Target, a site-specific DNA methylase from Actinomycetota (possibly a single domain): MAKGPRISLTERNNSMTAPRFLTLSDVAEELQVSLSQVRALVRSGELPAIQIGGRNQWRIERSRFEEYITERHEQTLEAIASGKLTAKAKAE

Starting antibody Fv, heavy-chain and light-chain variable domains: VH: EVQLVQSGAEVKEPGSSVKVSCKASGGFFNHRLISWVRQAPGQGLEWMGVILPVRGKTNYAQKFQGRVTITADESTTTVYMELSSLRSDDTALYYCARDGLVFFLDNSINYGFDPWGQGTLVTVSS VL: AIRMTQSPSSLSASVGDRVTITCRASQSVGSLLNWYQQKPGKAPKVLIYGASNLQSGVPSRFSGSGSGTDFTLTISRLQPEDFATYYCQQSRGFPLSFGGGTKVEIK

Co-folded model of the target and the binder:
Amino acid sequence: MAKGPRISLTERNNSMTAPRFLTLSDVAEELQVSLSQVRALVRSGELPAIQIGGRNQWRIERSRFEEYITERHEQTLEAIASGKLTAKAKAE
Amino acid sequence: EVQLVQSGAEVKEPGSSVKVSCKASGGFFNHRLISWVRQAPGQGLEWMGVILPVRGKTNYAQKFQGRVTITADESTTTVYMELSSLRSDDTALYYCARDGLVFFLDNSINYGFDPWGQGTLVTVSS
Amino acid sequence: AIRMTQSPSSLSASVGDRVTITCRASQSVGSLLNWYQQKPGKAPKVLIYGASNLQSGVPSRFSGSGSGTDFTLTISRLQPEDFATYYCQQSRGFPLSFGGGTKVEIK
């Protein structure tokens, strides 16, 4: 058999070889929030990101994104268990 | 586009159970909360409970505690609500909805329930 | 649990009227209050989130105000498509809770 494997972008996202770096649009789609909301997380420093070329070209390393997700899941589980949803303190 | 599609209408006998499915499309399943809300004929909205599907953690309104079970199946991106010991005043339209709580944002904003499923009518015969 | 009391339960109004609906929480919810519109046979839809933020695609004649325990939804110039039932909903804590609804009918 002469053909090697072919992986589409959709299949890669559904397989074990997800992209190492995500764009802001990738994050917005995965979290199901707006692009402007993702930009706010990046500007505040809550979501660690690398600026490429200094022209609003942002990349988020998948490992940092997964750590962020894990932290937020723990906060969510705590809110579900206690029934107390935390009013957010403004970031300084 | 994100959608929630629910199972069809059901007619049930008193004392039985019903299990309503809510299938999510669009890839949000693991990171967002799903709530269940019901509406009896001519009445208002009543929150029943919530699940974080990826972790299976739930919180139920006291009124339904002991009778409601919300579960999730990650492999099919489907959430289920089961209500047991049915009685005639459980006749209602049952909605699933993506909960507006988003802890991933820097100010814990709740954006309201969006989207909603189309609703599942459960009729408990008298 | 946080009880939400909505008033009036119904009102009659004409196209072009200014309509005001109020919602009171039994304890402070800060700004964690949402408003929904529901038409017969349809699921509710979000109009206002966080007390005063207009959802995308919602006409600017809708506005929300208040914080703490007292909240107001205002429709500045009622249109024919605005005849519906409106619900407030607190999102400060589980169990989440809705107001009893306000039915806006044509006069």
């Amino acid at each position: 058999m002469a053909k090697g494997p072919r992986i589409s972008l959709t299949e890669r996202n559904n397989s074990m070889t997800a992209p190492r770096f995500l764009t802001l649009s990738d994050v917005a789609e995965e979290l199901q929030v707006s692009l402007s909301q993702v930009r706010a997380l990046v500007r505040s420093g809550e979501l660690p990101a690398i600026q490429i070329g200094g022209r609003n070209q942002w990349r988020i390393e998948r490992s940092r994104f997964e750590e962020y997700i894990t932290e937020r899941h723990e906060q969510t589980l705590e809110a579900i268990a206690s029934g107390k949803l935390t009013a957010k303190a403004k970031a300084e | 586009e994100v959608q929630l599609v629910q199972s069809g209408a059901e007619v049930k006998e008193p004392g039985s159970s019903v299990k309503v499915s809510c299938k999510a499309s669009g890839g949000f399943f693991n990171h967002r909360l799903i709530s269940w809300v019901r509406q009896a004929p001519g009445q208002g909205l009543e929150w029943m409970g919530v699940i974080l599907p990826v972790r299976g953690k739930t919180n139920y309104a006291q009124k339904f505690q002991g009778r409601v079970t919300i579960t999730a199946d990650e492999s099919t991106t489907t959430v289920y609500m089961e209500l047991s010991s049915l009685r005639s005043d459980d006749t209602a339209l049952y909605y699933c909805a993506r909960d507006g709580l988003v802890f991933f944002l820097d100010n814990s904003i709740n954006y309201g329930f969006d989207p909603w499923g189309q609703g599942t009518l459960v009729t408990v015969s008298s | 649990a946080i009880r939400m009391t909505q008033s009036p339960s119904s009102l009659s109004a004409s196209v072009g009227d200014r309509v005001t609906i109020t919602c009171r929480a039994s304890q402070s919810v800060g700004s964690l209050l949402n408003w929904y519109q529901q038409k017969p046979g349809k699921a509710p839809k979000v109009l206002i989130y966080g007390a005063s933020n207009l959802q995308s695609g919602v006409p600017s004649r809708f506005s929300g105000s208040g914080s703490g325990t007292d909240f107001t939804l205002t429709i500045s110039r009622l249109q024919p498509e605005d005849f519906a039932t409106y619900y407030c909903q607190q999102s400060r804590g589980f169990p989440l809770s809705f107001g009893g609804g306000t039915k806006v009918e044509i006069k």

The site comprises helical target residues around E30–L41 and Y68–A81, with adjoining loops at Q32 and G83–L85. Heavy-chain CDR-H3 reaches across both helical regions, CDR-H2 lies along H73–A81, and light-chain CDR-L3 meets the G83 loop. Numbering is sequential within each chain, and each design is compared with the reference, the best design up to that point. All structures and binding effects are computed estimates that await experimental confirmation.

## Design 1

Light-chain G93→D replaces a CDR-L3 glycine that only grazes target G83 and L85. The variant is predicted to bind more strongly than the starting antibody and becomes the reference. The aspartate forms a salt bridge with target K84, a likely source of the gain, although several heavy-chain contacts also rearrange.

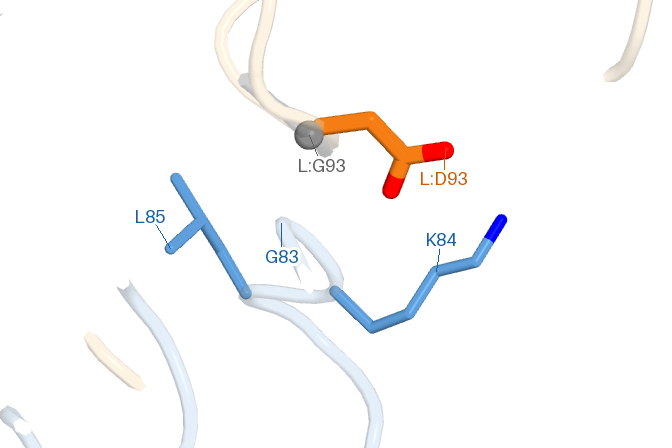
Light-chain G93→D beside target G83, K84 and L85, with the old side chain gray, the new one orange and target residues blue. The close-ups each come from a single predicted structure, whose polar contacts are dashed; a bond that most other predictions lack is treated as absent in the text.

## Design 2

Heavy-chain L33→F enlarges a CDR-H1 residue in light contact with target I80. For predicted binding, the substitution is very harmful and is not kept. No reliable binding mode emerges, so the cause is uncertain; the ring may be too bulky to fit beside the helix.

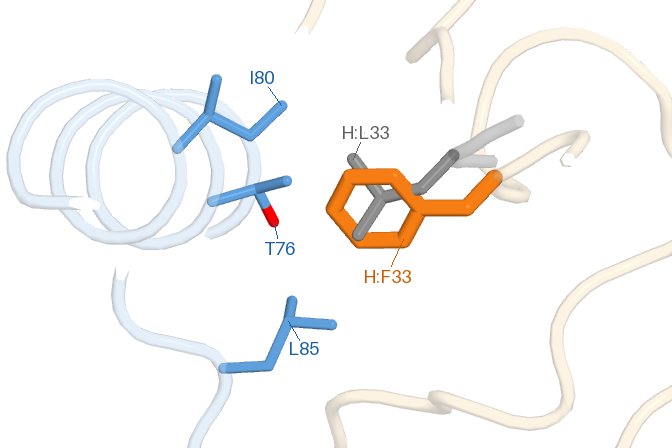
Heavy-chain L33→F with target T76, I80 and L85.

## Design 3

Light-chain F94→W alters a CDR-L3 residue that rests against target I80, G83 and L85 and shares a backbone hydrogen bond with G83. Under this substitution, modelled binding is far worse, and the reference stands. The antibody cannot be placed with confidence, perhaps because the larger indole crowds the junction of helix and loop.

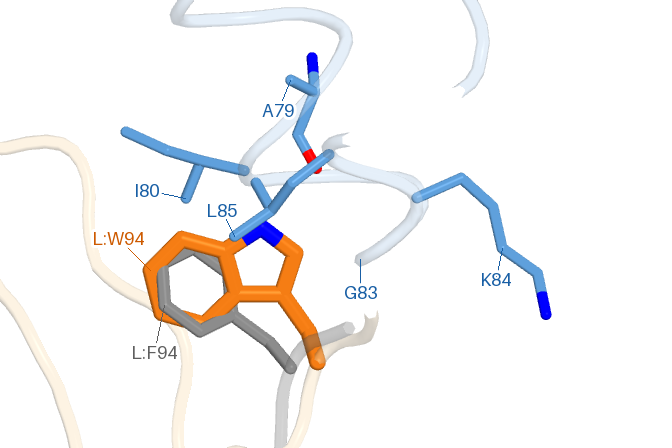
Light-chain F94→W, overlaid on the earlier design's pose, with target A79, I80, G83, K84 and L85.

## Design 4

Heavy-chain L52→V/K57→R/N59→H changes CDR-H2. In the reference, L52 contacts target T76 and I80, K57 lies along L77, I80 and A81, and N59 hydrogen-bonds to the I80 backbone. The computed effect is a probable severe impairment, and the set is dropped. The variant has no well-defined pose, and the loss cannot be assigned to any single substitution.

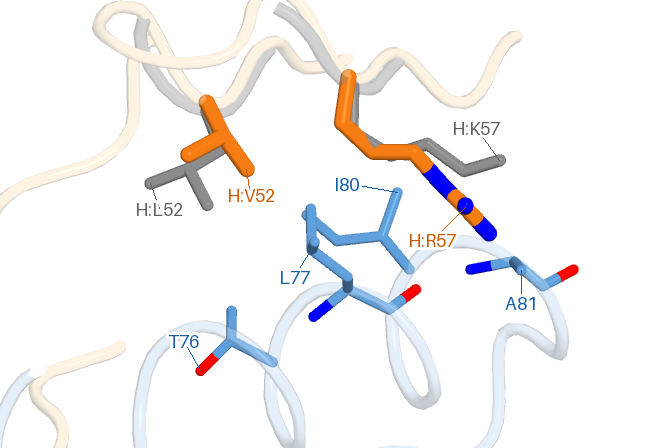
Heavy-chain K57→R and L52→V, overlaid on the earlier design's pose, with target T76, L77, I80 and A81.

## Design 5

Heavy-chain F103→I affects a CDR-H3 residue that contacts target R72, H73 and T76 and makes a backbone hydrogen bond to R72. The variant's predicted grip is tighter than before, and it becomes the reference. Isoleucine keeps the hydrogen bond and the T76 contact, while heavy-chain N107 gains contact with target T86. The compact side chain may let the loop settle better against the helix.

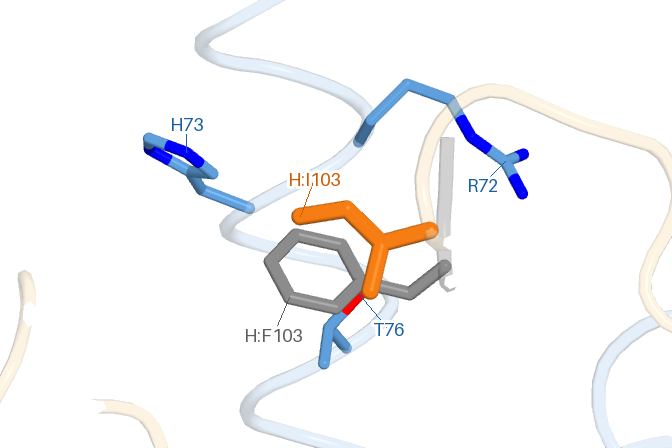
Heavy-chain F103→I with target R72, H73 and T76.

## Design 6

Heavy-chain I109→F changes a CDR-H3 residue with no persistent target contact. The prediction is that binding stays about flat, and the reference is unchanged. The ring only brushes target Q37, apparently too peripherally to matter.

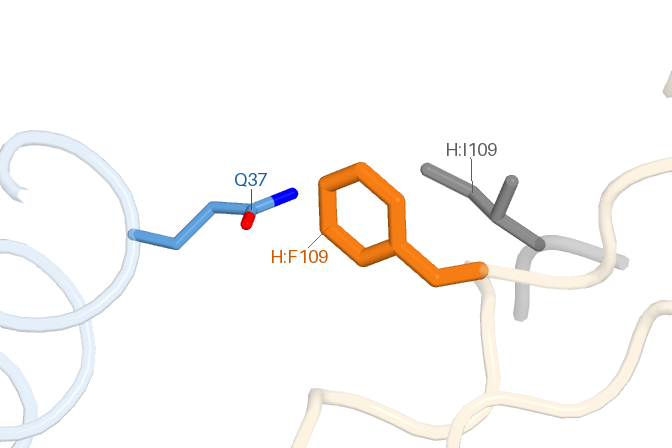
Heavy-chain I109→F with target Q37.

## Design 7

Heavy-chain R55→L replaces a CDR-H2 arginine that pairs with target E74 and lies against L77. This variant is expected to bind less strongly than the reference and is set aside. Leucine preserves the L77 contact but cannot form the salt bridge, which suggests that the charge matters here. Heavy-chain N107 also loses target T86.

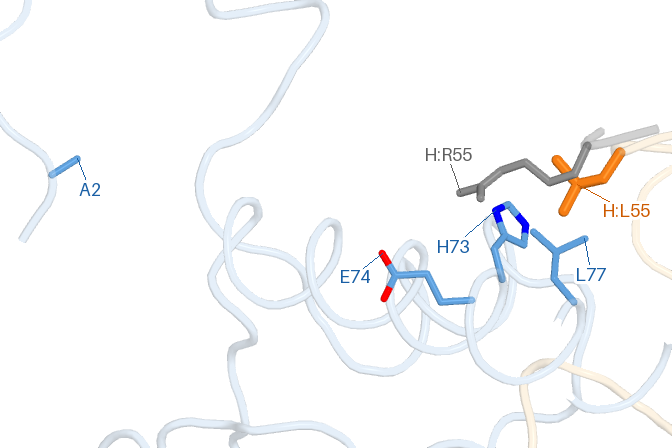
Heavy-chain R55→L with target A2, H73, E74 and L77.

## Design 8

Light-chain D93→Y replaces the aspartate, which in the current reference only lightly touches target G83, K84 and L85. For modelled binding, the change is strongly detrimental, and D93 stays. Tyrosine packs against K84, but this seems a poor substitute for a negative charge near the lysine.

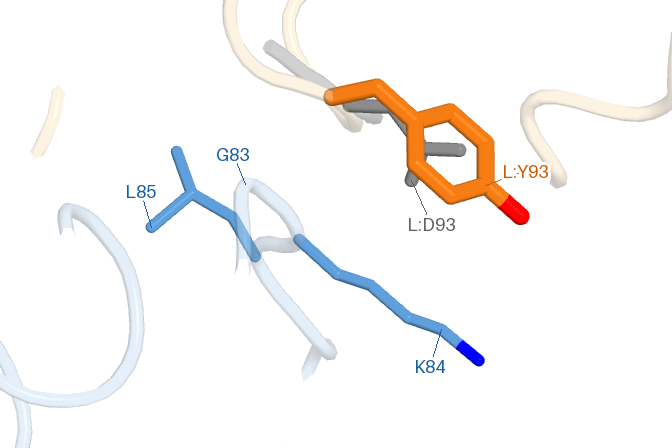
Light-chain D93→Y with target G83, K84 and L85.

## Design 9

Light-chain D93→Q puts a neutral amide in place of the same aspartate beside target G83–L85. With glutamine, predicted binding is much worse, and D93 again stays. The light loop contacts persist, while heavy-chain N107 loses target T86. Since aspartate outperforms glycine, tyrosine and glutamine, a short acidic side chain appears preferred, even without a constant salt bridge.

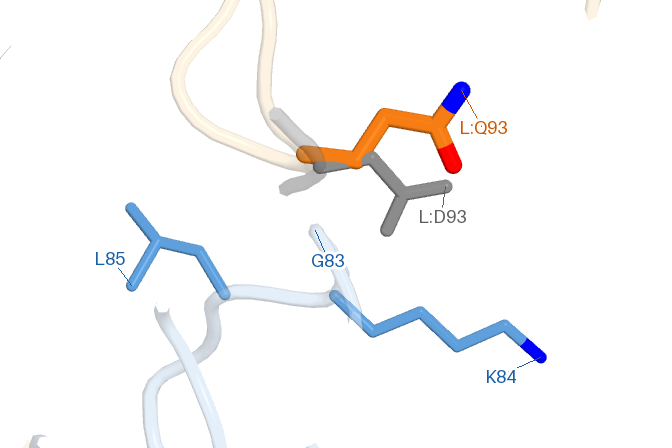
Light-chain D93→Q with target G83, K84 and L85.

## Design 10

Heavy-chain F28→E alters a CDR-H1 residue in marginal contact with target Q32. The calculation points to a probable impairment, so the reference holds. Glutamate packs against Q32 and heavy-chain H31 gains target H73, but heavy-chain R55 loses its salt bridge to E74 and F104 its packing against Y68. An acid near target E30 may be unfavorable and disturb the wider interface.

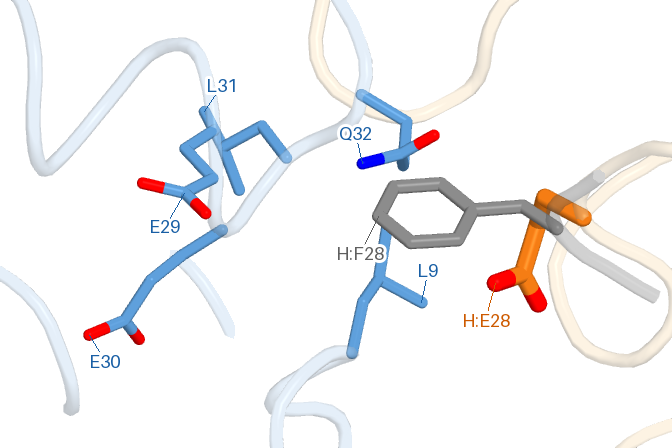
Heavy-chain F28→E with target L9, E29, E30, L31 and Q32.

## Design 11

Heavy-chain N59→V replaces the CDR-H2 asparagine that hydrogen-bonds to the target I80 backbone. The modelled grip is far looser than before, and N59 is retained. No dependable pose is found. Valine's side chain cannot make that bond, which plausibly anchors CDR-H2 at the end of the helix.

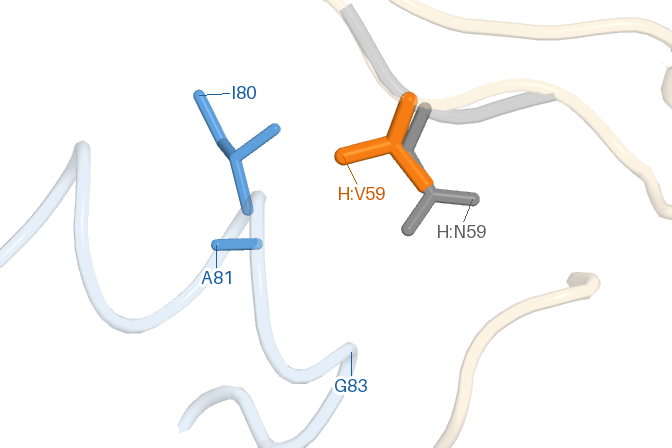
Heavy-chain N59→V, overlaid on the earlier design's pose, with target I80, A81 and G83.

## Design 12

Heavy-chain N59→T/D106→E is combined with light-chain L96→F. In the reference, N59 bonds to the target I80 backbone, D106 has no lasting contact, and L96 skims target L85. Computed binding is sharply down, and none of these is kept.

T59 touches I80 without the hydrogen bond, E106 remains unengaged, and F96 presses against L85. The pose shifts, costing heavy-chain N107 its T86 contact and light-chain R92 its backbone hydrogen bond with L85. The result is consistent with a need for N59 but does not isolate it.

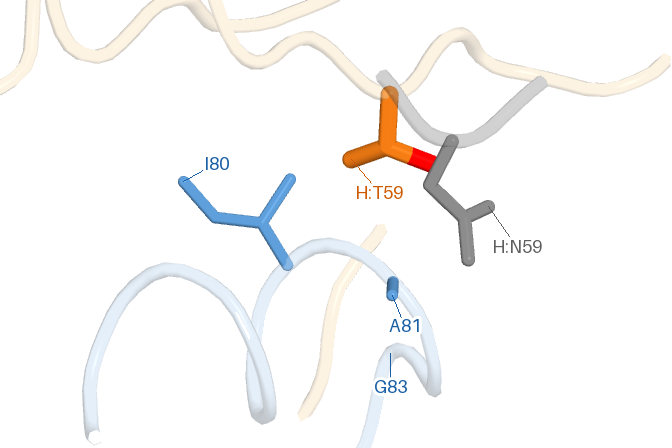
Heavy-chain N59→T with target I80, A81 and G83.

## Design 13

Heavy-chain F28→T/I109→F is combined with light-chain F94→L. Beforehand, F28 grazes target Q32, I109 makes no steady contact, and F94 sits against I80, G83 and L85, with a backbone bond to G83. The variant is predicted to bind more strongly and becomes the reference.

L94 keeps the phenylalanine's contacts, whereas T28 and F109 have no stable partners on the target. Heavy-chain N30 and I103 gain packing on target Q32 and R72, respectively, and L105 loses a backbone bond to R72. I109→F alone made little difference, which hints at the other substitutions, but none can be credited individually.

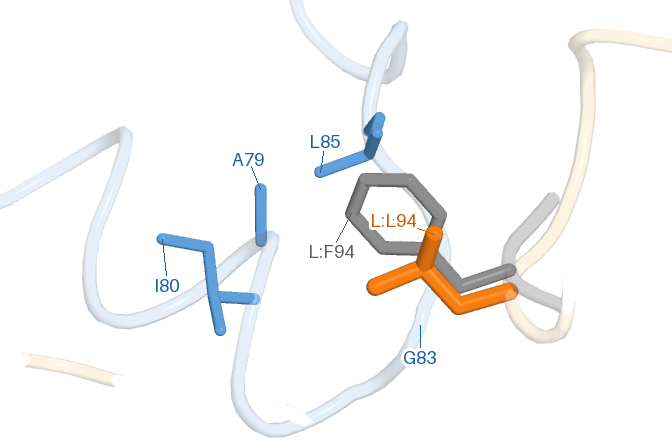
Light-chain F94→L with target A79, I80, G83 and L85.

## Design 14

Heavy-chain N107→L changes a CDR-H3 residue that now lacks a steady target contact. For predicted binding, the substitution is harmful and is not adopted. Leucine reaches target Q75 and heavy-chain L105 regains its bond to R72, but the N30–Q32 and I103–R72 packing disappears. The new contact may come at the cost of a better loop arrangement.

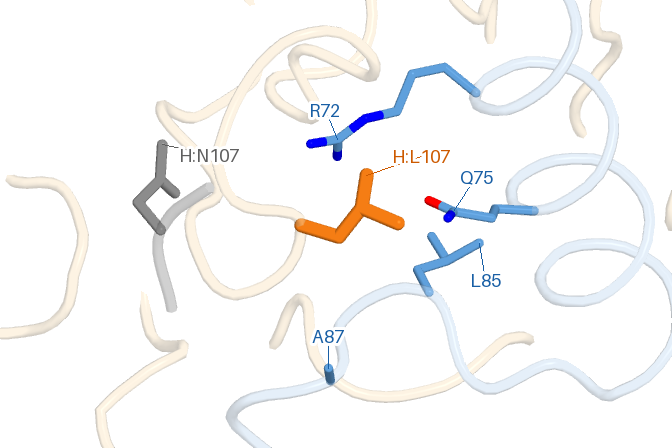
Heavy-chain N107→L, with the old binder overlaid on the new pose, beside target R72, Q75, L85 and A87.

## Design 15

Heavy-chain L105→Q replaces a CDR-H3 leucine resting on target V33 and Q37. Under this substitution, binding is expected to be worse, so L105 remains. Glutamine contacts target L41 instead, and its polar amide probably suits this largely nonpolar patch less well.

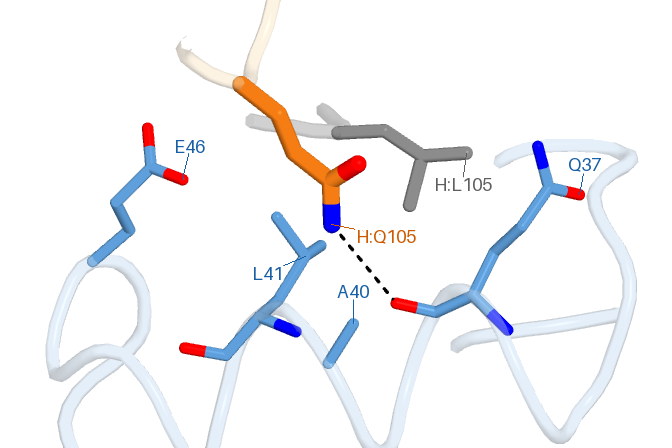
Heavy-chain L105→Q, with the old binder overlaid on the new pose, beside target Q37, A40, L41 and E46.

## Design 16

Heavy-chain D99→K reverses a charge at the base of CDR-H3, where the aspartate has no persistent target contact. The modelled effect is a probable impairment, and the reference stands.

Lysine also stays off the target, yet the pose moves. Heavy-chain N30, R32 and I103 gain hydrogen bonds to target E30, Q32 and Y68, respectively, but I103 loses T76, and F104 loses both L31 and its backbone bond to Y68. D99 may therefore support the loop's shape.

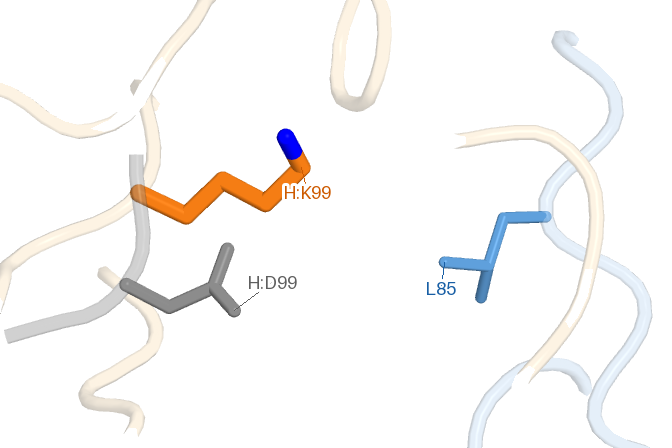
Heavy-chain D99→K with target L85.

## Final design and site preferences

Design 13 is the best overall, with a confidently modelled interface and far better predicted binding than the starting antibody. It carries heavy-chain F28→T/F103→I/I109→F and light-chain G93→D/F94→L.

Final sequence: VH: EVQLVQSGAEVKEPGSSVKVSCKASGGTFNHRLISWVRQAPGQGLEWMGVILPVRGKTNYAQKFQGRVTITADESTTTVYMELSSLRSDDTALYYCARDGLVIFLDNSFNYGFDPWGQGTLVTVSS VL: AIRMTQSPSSLSASVGDRVTITCRASQSVGSLLNWYQQKPGKAPKVLIYGASNLQSGVPSRFSGSGSGTDFTLTISRLQPEDFATYYCQQSRDLPLSFGGGTKVEIK

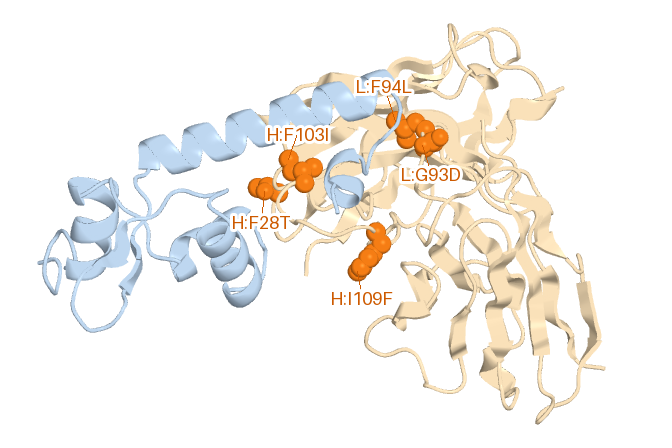
The final complex, with the target pale blue, the binder pale orange and side chains that differ from the start shown as orange spheres.

The predictions favor nonpolar contacts held in register by hydrogen bonds. In the heavy chain, isoleucine at 103 suits target R72 and T76, and leucine at 105 suits V33 and Q37. Between them, F104, never varied, packs among L31, Y68, I69 and R72. Target L77–L85 is covered by heavy-chain L33 and K57 and light-chain 94, where leucine or phenylalanine fits and bonds through its backbone to G83.

The favored polar residues are heavy-chain R55 opposite target E74, heavy-chain N59 at the I80 backbone, and light-chain D93 near K84. The predictions argue against replacing these, and against added bulk at heavy-chain 33 or light-chain 94. In the heavy chain they also disfavor glutamate at 28, lysine at 99, glutamine at 105 and leucine at 107, even where new contacts appear.